# Substitutions in a nanobody against a Corchorus olitorius pectinesterase inhibitor

The target was a pectinesterase inhibitor from Corchorus olitorius, or possibly one domain of it: MVCTQRYDNALYALNMTAIPAFDEKNYYEAYHAVSIAGHCATTCNDVCNEGGLTMFQQHNNEIYAFTSVVQSLLIKLVPADQL

The starting nanobody, numbered sequentially along its chain, was: EVQLQESGGGLVQAGGSLRLSCAASGRTSSLLVVGWFRQAPGKEREFVAEIFWLVDITYYADSVKGRFTISRDNAKNTVYLQMNSLKPEDTAVYYCAAESMAPGGVKYWGQGTQVTVSS

Nothing here was measured experimentally, and both the structures and the effects on binding are computational predictions.

1. The first variant combined S30G and L32F in CDR1, and predicted affinity decreased. Binder Ser30 had rested against target Leu83, whereas glycine kept no steady contact. Binder Leu32 had lain against the target's helical residues Ser35, Ile36 and His39, and phenylalanine kept these while also reaching target His32. Farther away, binder Glu50 lost its salt bridge to target Arg6. Either a more flexible loop or the bulkier ring could have been responsible. The starting sequence remained the working design.

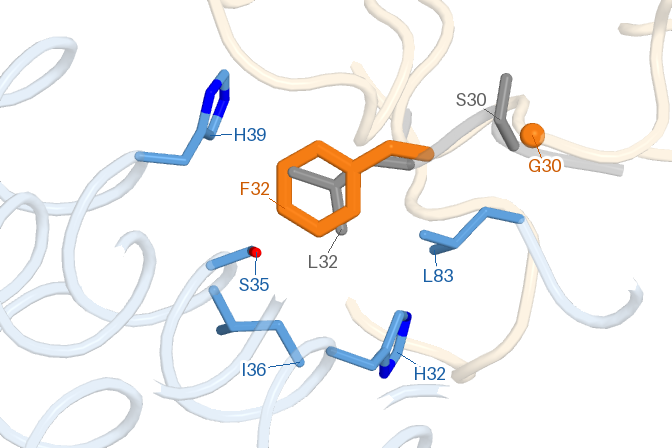
L32F and S30G with target His32, Ser35, Ile36, His39 and Leu83, showing old side chains in gray, new ones in orange and target residues in blue. In every panel, a dashed line is a polar contact in that particular model; only those that persist from model to model count as bonds in the text.

2. With Y59D in CDR2 and M101F in CDR3, predicted affinity was essentially unchanged. Binder Tyr59 had contacted target Gln5, Arg6 and Cys40 and hydrogen-bonded to Asn9. Aspartate exchanged all this for a salt bridge to Arg6, while binder Glu50 lost its own. Phe101 kept methionine's target neighbors, Tyr28, Tyr31, His32 and Leu83, but not the backbone hydrogen bond to Tyr31. New contacts elsewhere, with target His32 and Asn9, may have offset the losses. Neither substitution was kept.

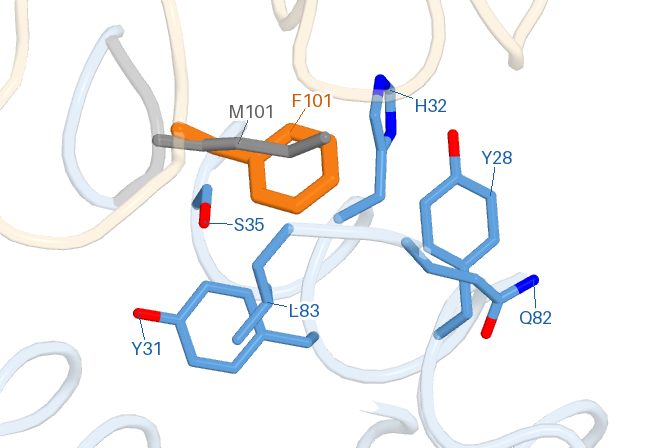
M101F with target Tyr28, Tyr31, His32, Ser35, Gln82 and Leu83.

3. S29P in CDR1 left the modelled interface about as good as before. Binder Ser29 had only grazed target Tyr28 and Gln82, and with proline there the backbone hydrogen-bonded to Tyr28. Proline restricts a loop's conformations, but neither that nor the new bond brought a clear advantage, so the working design stayed the same.

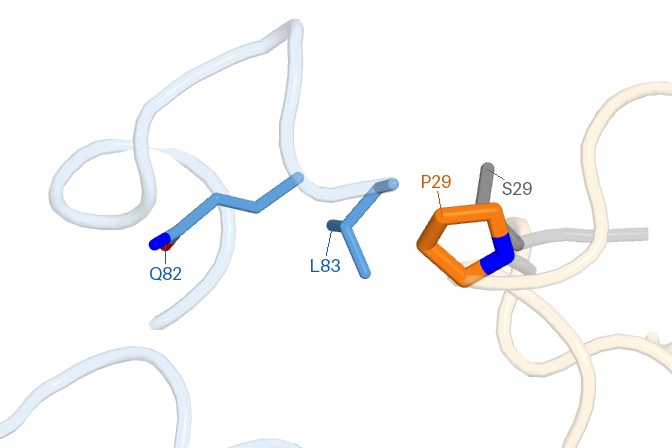
S29P beside target Gln82 and Leu83.

4. Predicted affinity held steady with P103V in CDR3. Binder Pro103 had sat against target Ile75, whereas valine only brushed Ile75 and Tyr31. Meanwhile binder Met101 picked up contact with target Ser35. This looked like an even exchange of modest contacts, and the valine was not carried forward.

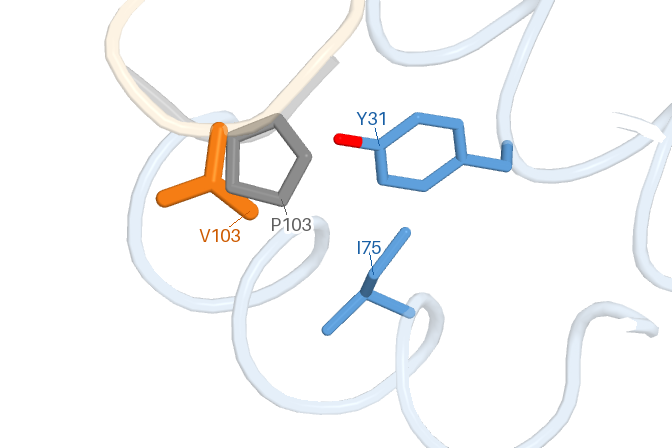
P103V with target Tyr31 and Ile75.

5. Together, S29Y and L32Y in CDR1 were predicted to diminish binding severely. The nanobody could no longer be placed reliably on the target, leaving no new contacts to interpret. Binder Ser29 had been peripheral, but Leu32 had fitted against target Ser35, Ile36 and His39, where a large ring with a hydroxyl might be hard to accommodate. The effects of the two tyrosines could not be separated, and both were dropped.

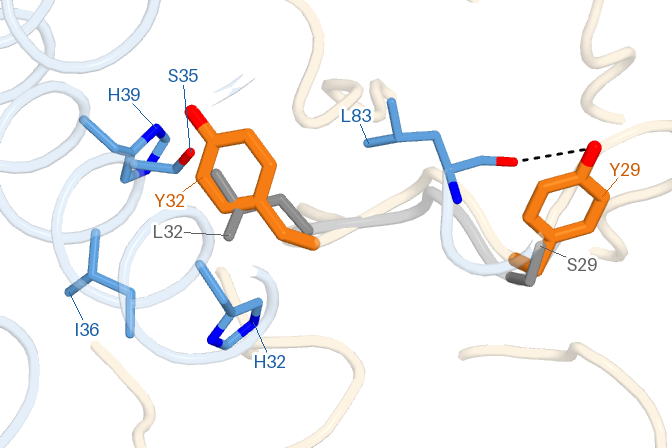
L32Y and S29Y with target His32, Ser35, Ile36, His39 and Leu83.

6. The modelled interface improved with A102P in CDR3. Binder Ala102 had made only glancing contact with target Tyr31, and proline was similarly light against Tyr31, Ser35 and Gln71. The larger changes lay elsewhere. Binder Leu32 gained packing and a backbone hydrogen bond with target His32, and binder Ile57 met target Asn9, while binder Met101 gave up its hydrogen bond to target Tyr31 and its contact with Leu83. The neighboring Pro103 now lay near target His39 instead of Ile75. Consecutive prolines probably stiffened CDR3 in a shape that seated the whole nanobody differently. This variant became the working design.

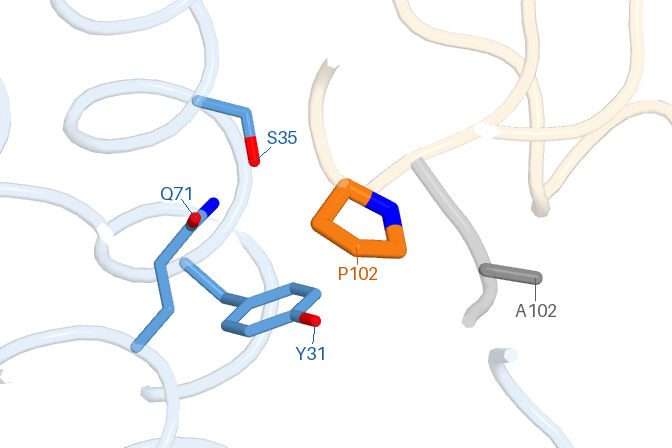
A102P, with the old binder laid onto the new pose, beside target Tyr31, Ser35 and Gln71.

7. Adding V33F in CDR1 and W53Y in CDR2 gave lower predicted affinity than the new working design. Binder Phe33 pressed against target His39, which valine had scarcely reached, and binder Arg27 gained contact with target Leu83 and a hydrogen bond to the Ala80 backbone. Tyr53, like the tryptophan before it, only skimmed target His32. These contacts did not explain the decline, and the pair was set aside.

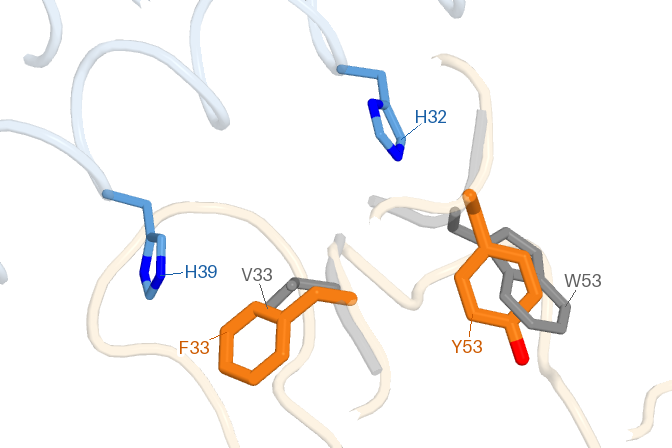
V33F and W53Y with target His32 and His39.

8. When Y59K in CDR2 was paired with P103T in CDR3, the modelled interface deteriorated sharply. Lysine hydrogen-bonded to target Gln5 but lost tyrosine's contacts with Asn9 and Cys40, and it put a positive charge against Arg6. Threonine stayed against target Gly38, His39 and Tyr64, but without proline's contact with Ser35 or its backbone hydrogen bond to Tyr64. Binder Leu32 also came away from target His39. Charge repulsion and a looser CDR3 were both plausible causes, and neither substitution was retained.

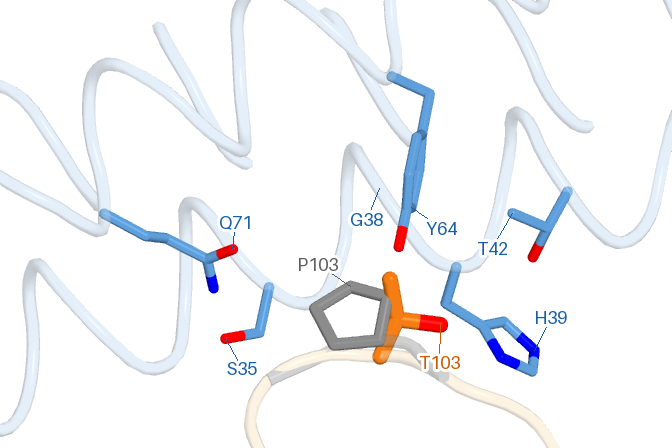
P103T with target Ser35, Gly38, His39, Thr42, Tyr64 and Gln71.

9. S30W in CDR1 was expected to reduce affinity. Where binder Ser30 had touched only target Leu83, tryptophan spread across Tyr28, Tyr31, Ile75 and Leu83 and hydrogen-bonded to the Gln82 backbone. However, binder Ser29 lost its own bond to that backbone, and binder Leu32 lost both its packing and its hydrogen bond with target His32. The indole seemed to win its contacts by drawing CDR1 away from a more valuable position, and Ser30 stayed.

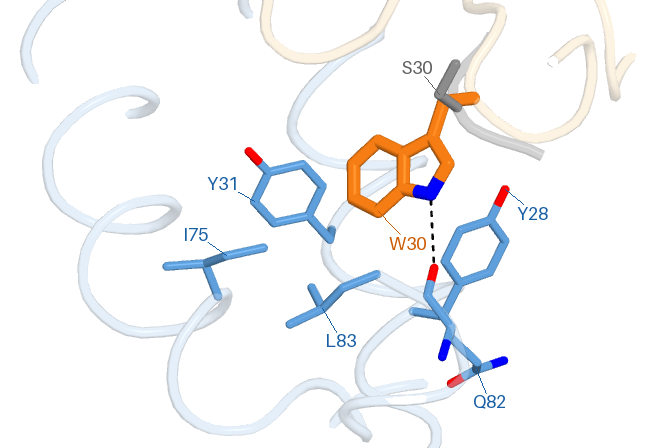
S30W among target Tyr28, Tyr31, Ile75, Gln82 and Leu83.

10. Predicted affinity was far lower with S29D in CDR1 and F52L in CDR2, and no dependable bound arrangement emerged. In the working design, binder Ser29 had hydrogen-bonded with target Tyr28 and the Gln82 backbone, while binder Phe52 had covered target Ile36 and His39. A carboxylate near target Asp81 might have been unfavorable, or leucine might have been too small to replace the ring. The working design was unchanged.

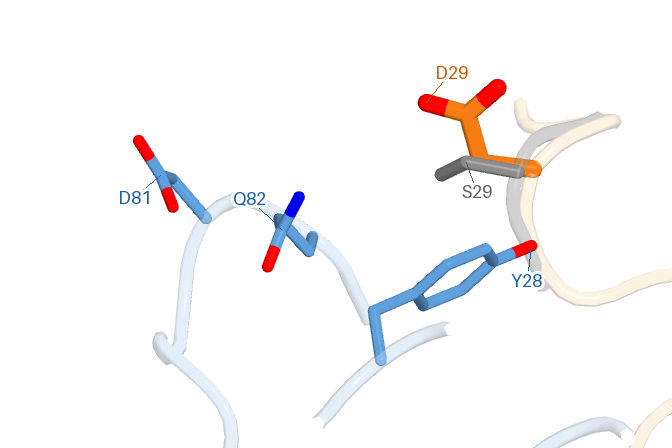
S29D with target Tyr28, Asp81 and Gln82.

11. On its own, W53Y in CDR2 decreased predicted affinity. Both aromatic side chains made only marginal contact with target His32, and the loss appeared elsewhere, in the packing of binder Tyr59 against target Asn9. Tryptophan may therefore have supported the shape of CDR2, and it was retained. W53Y could have sufficed for the decline in variant 7, which left the effect of V33F uncertain.

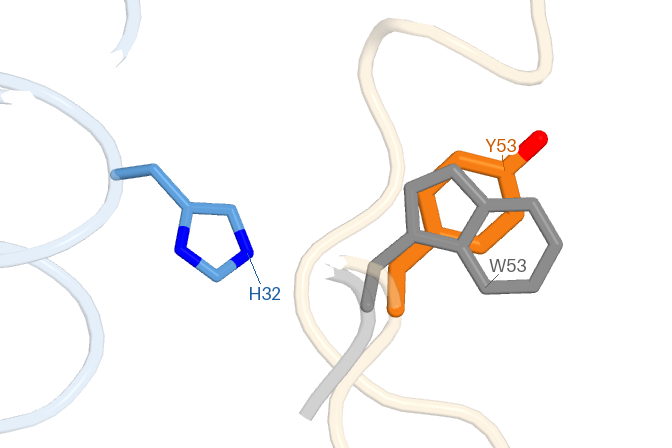
W53Y beside target His32.

12. L54I in CDR2 made little difference to predicted affinity. Binder Leu54 had packed against target Tyr28 and His32, with a backbone hydrogen bond to the histidine. Isoleucine kept the packing and added target Glu29 but lost that bond, while the backbone of binder Leu31 formed one to His32. The site apparently accepted either aliphatic shape, and the working design kept leucine.

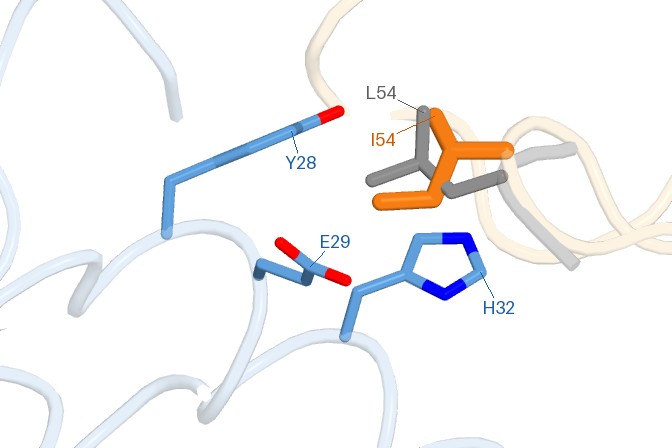
L54I with target Tyr28, Glu29 and His32.

13. Combining L32V in CDR1 with L54I in CDR2 was predicted to diminish binding greatly. There was no trustworthy model of the complex to inspect, and the variant was discarded. Because L54I alone had been neutral, suspicion fell on L32V. Valine is shorter than leucine and branches next to the backbone, so it probably could not span target His32, Ser35, Ile36 and His39 in the same way.

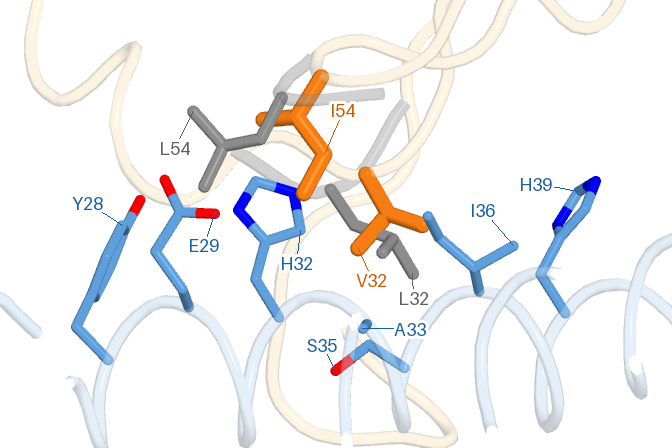
L32V and L54I with target Tyr28, Glu29, His32, Ala33, Ser35, Ile36 and His39.

14. The modelled interface deteriorated with L31I in CDR1 and L54N in CDR2. Binder residue 31 hardly reached target His32 in either form. Asn54 hydrogen-bonded to target Tyr28 and His32 but no longer packed against the tyrosine. Binder Leu32 also lost its backbone bond to target His32, and binder Tyr59 its packing against target Asn9. The new polar contacts apparently did not compensate, and both leucines stayed.

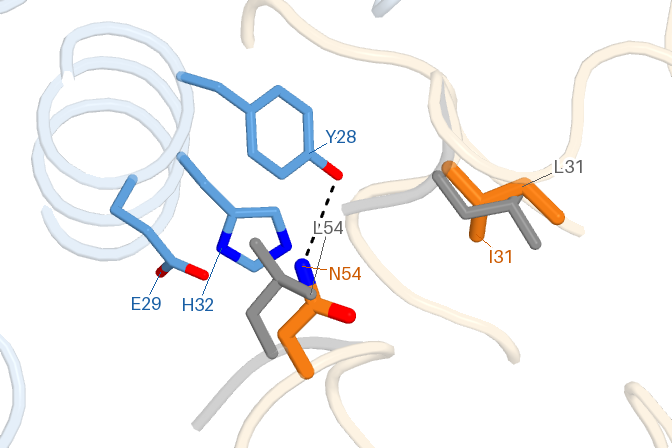
L54N and L31I with target Tyr28, Glu29 and His32.

15. With L32D in CDR1 and Y59H in CDR2, predicted affinity decreased steeply, and the nanobody found no convincing position on the target. Aspartate would have put a charge where leucine had covered target Ile36 and its neighbors, at a likely cost in desolvation. Histidine might also have fallen short of tyrosine's reach across target Gln5, Arg6, Asn9 and Cys40. Their separate contributions were unknown, and neither was kept.

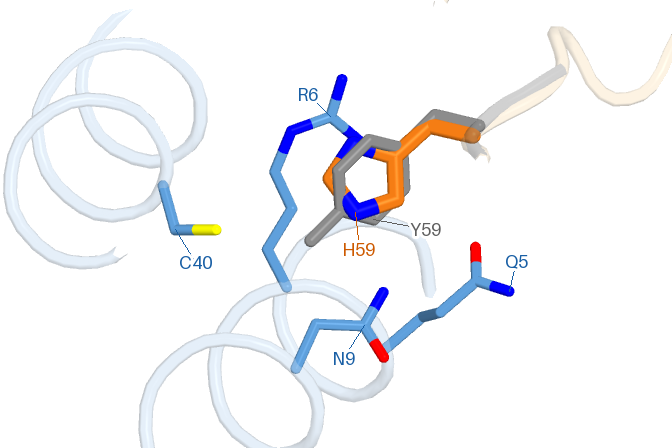
Y59H with target Gln5, Arg6, Asn9 and Cys40.

16. L54N alone, in CDR2, gave lower predicted affinity. Asparagine hydrogen-bonded to target Tyr28 and touched His32, but lacked leucine's packing against the tyrosine and its backbone bond to the histidine. The losses at binder Leu32 and Tyr59 seen in variant 14 recurred, so they did not require L31I. Given that isoleucine had been tolerated, this aromatic patch appeared to prefer a nonpolar partner, and Leu54 remained.

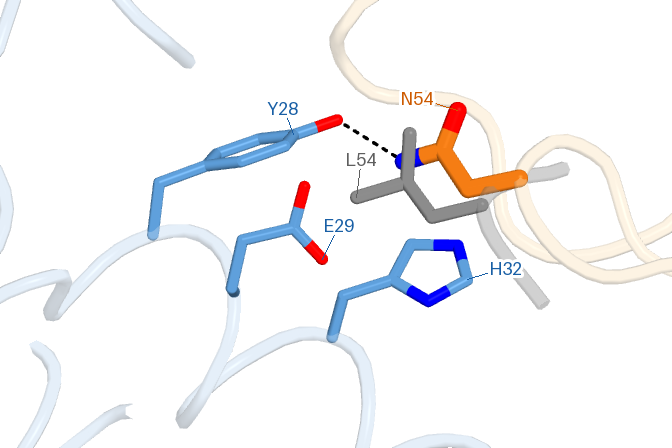
L54N beside target Tyr28, Glu29 and His32.

17. With S29P in CDR1 and Y59E in CDR2, predicted affinity increased. Binder Pro29 kept the backbone hydrogen bond to target Tyr28 but shed serine's other contacts with Tyr28 and Gln82. Glu59 preserved packing against target Gln5 and Arg6 and the hydrogen bond to Asn9, though it left Cys40, and binder Glu50 lost its salt bridge to Arg6. Proline may have steadied CDR1, and glutamate may have suited the nearby arginine even without forming a salt bridge. S29P had been neutral alone, but that was before A102P shifted the pose, so neither substitution could take sole credit. Both entered the working design.

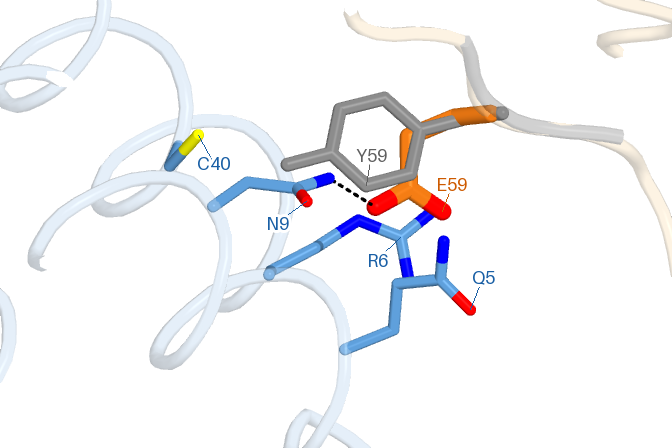
Y59E with target Gln5, Arg6, Asn9 and Cys40.

The best design overall carried S29P, Y59E and A102P. Its interface was modelled with confidence, and its predicted affinity was far higher than that of the starting nanobody.

Its sequence was: EVQLQESGGGLVQAGGSLRLSCAASGRTPSLLVVGWFRQAPGKEREFVAEIFWLVDITEYADSVKGRFTISRDNAKNTVYLQMNSLKPEDTAVYYCAAESMPPGGVKYWGQGTQVTVSS

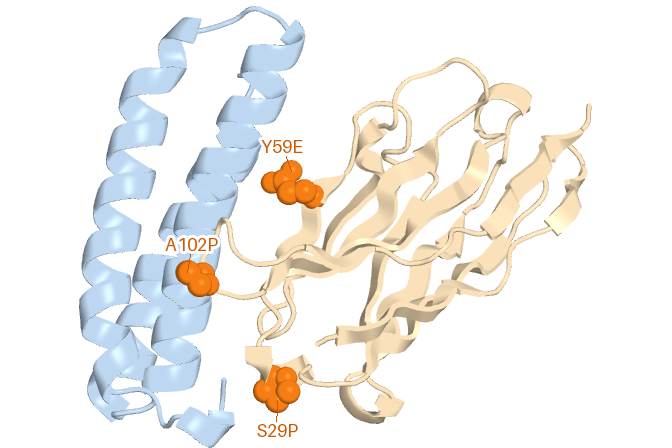
The whole final complex, with the target in pale blue, the binder in pale orange and the S29P, Y59E and A102P side chains as orange spheres.

Against this target, the predictions favored nonpolar side chains of well-matched size on the helical face running from Tyr28 to His39. Binder Leu32 lay at the center, across target His32, Ser35, Ile36 and His39. Every variant that made it aromatic, shorter or charged fared worse, although each carried a second substitution. Around it, binder Phe52 covered target Ile36 and His39, binder Met101 lay along target Tyr28, Tyr31, His32 and Ser35, and binder position 54 accepted leucine or isoleucine. Binder Val55 and Ile57 extended the cover from target Ile36 toward Thr17 and Tyr12, and binder Glu50 hydrogen-bonded to target His39.

The predictions also appeared to favor restrained loops. Proline at binder position 102 was the only substitution to help on its own, with Pro103 beside it settling against target Ser35, Gly38 and His39, and proline was at least tolerated at position 29. Near target Arg6 and Asn9, binder position 59 accommodated tyrosine or an acidic side chain, whereas lysine and histidine appeared only in pairs with much lower predicted affinity. The salt bridge from binder Glu50 to Arg6 seemed dispensable.

The changes the predictions most clearly disfavored were tryptophan at binder position 30, tyrosine in place of Trp53 and asparagine at position 54. Extra contacts were a poor guide on their own, and they did not pay when they came with a loss of binder Leu32's hold on the target helix.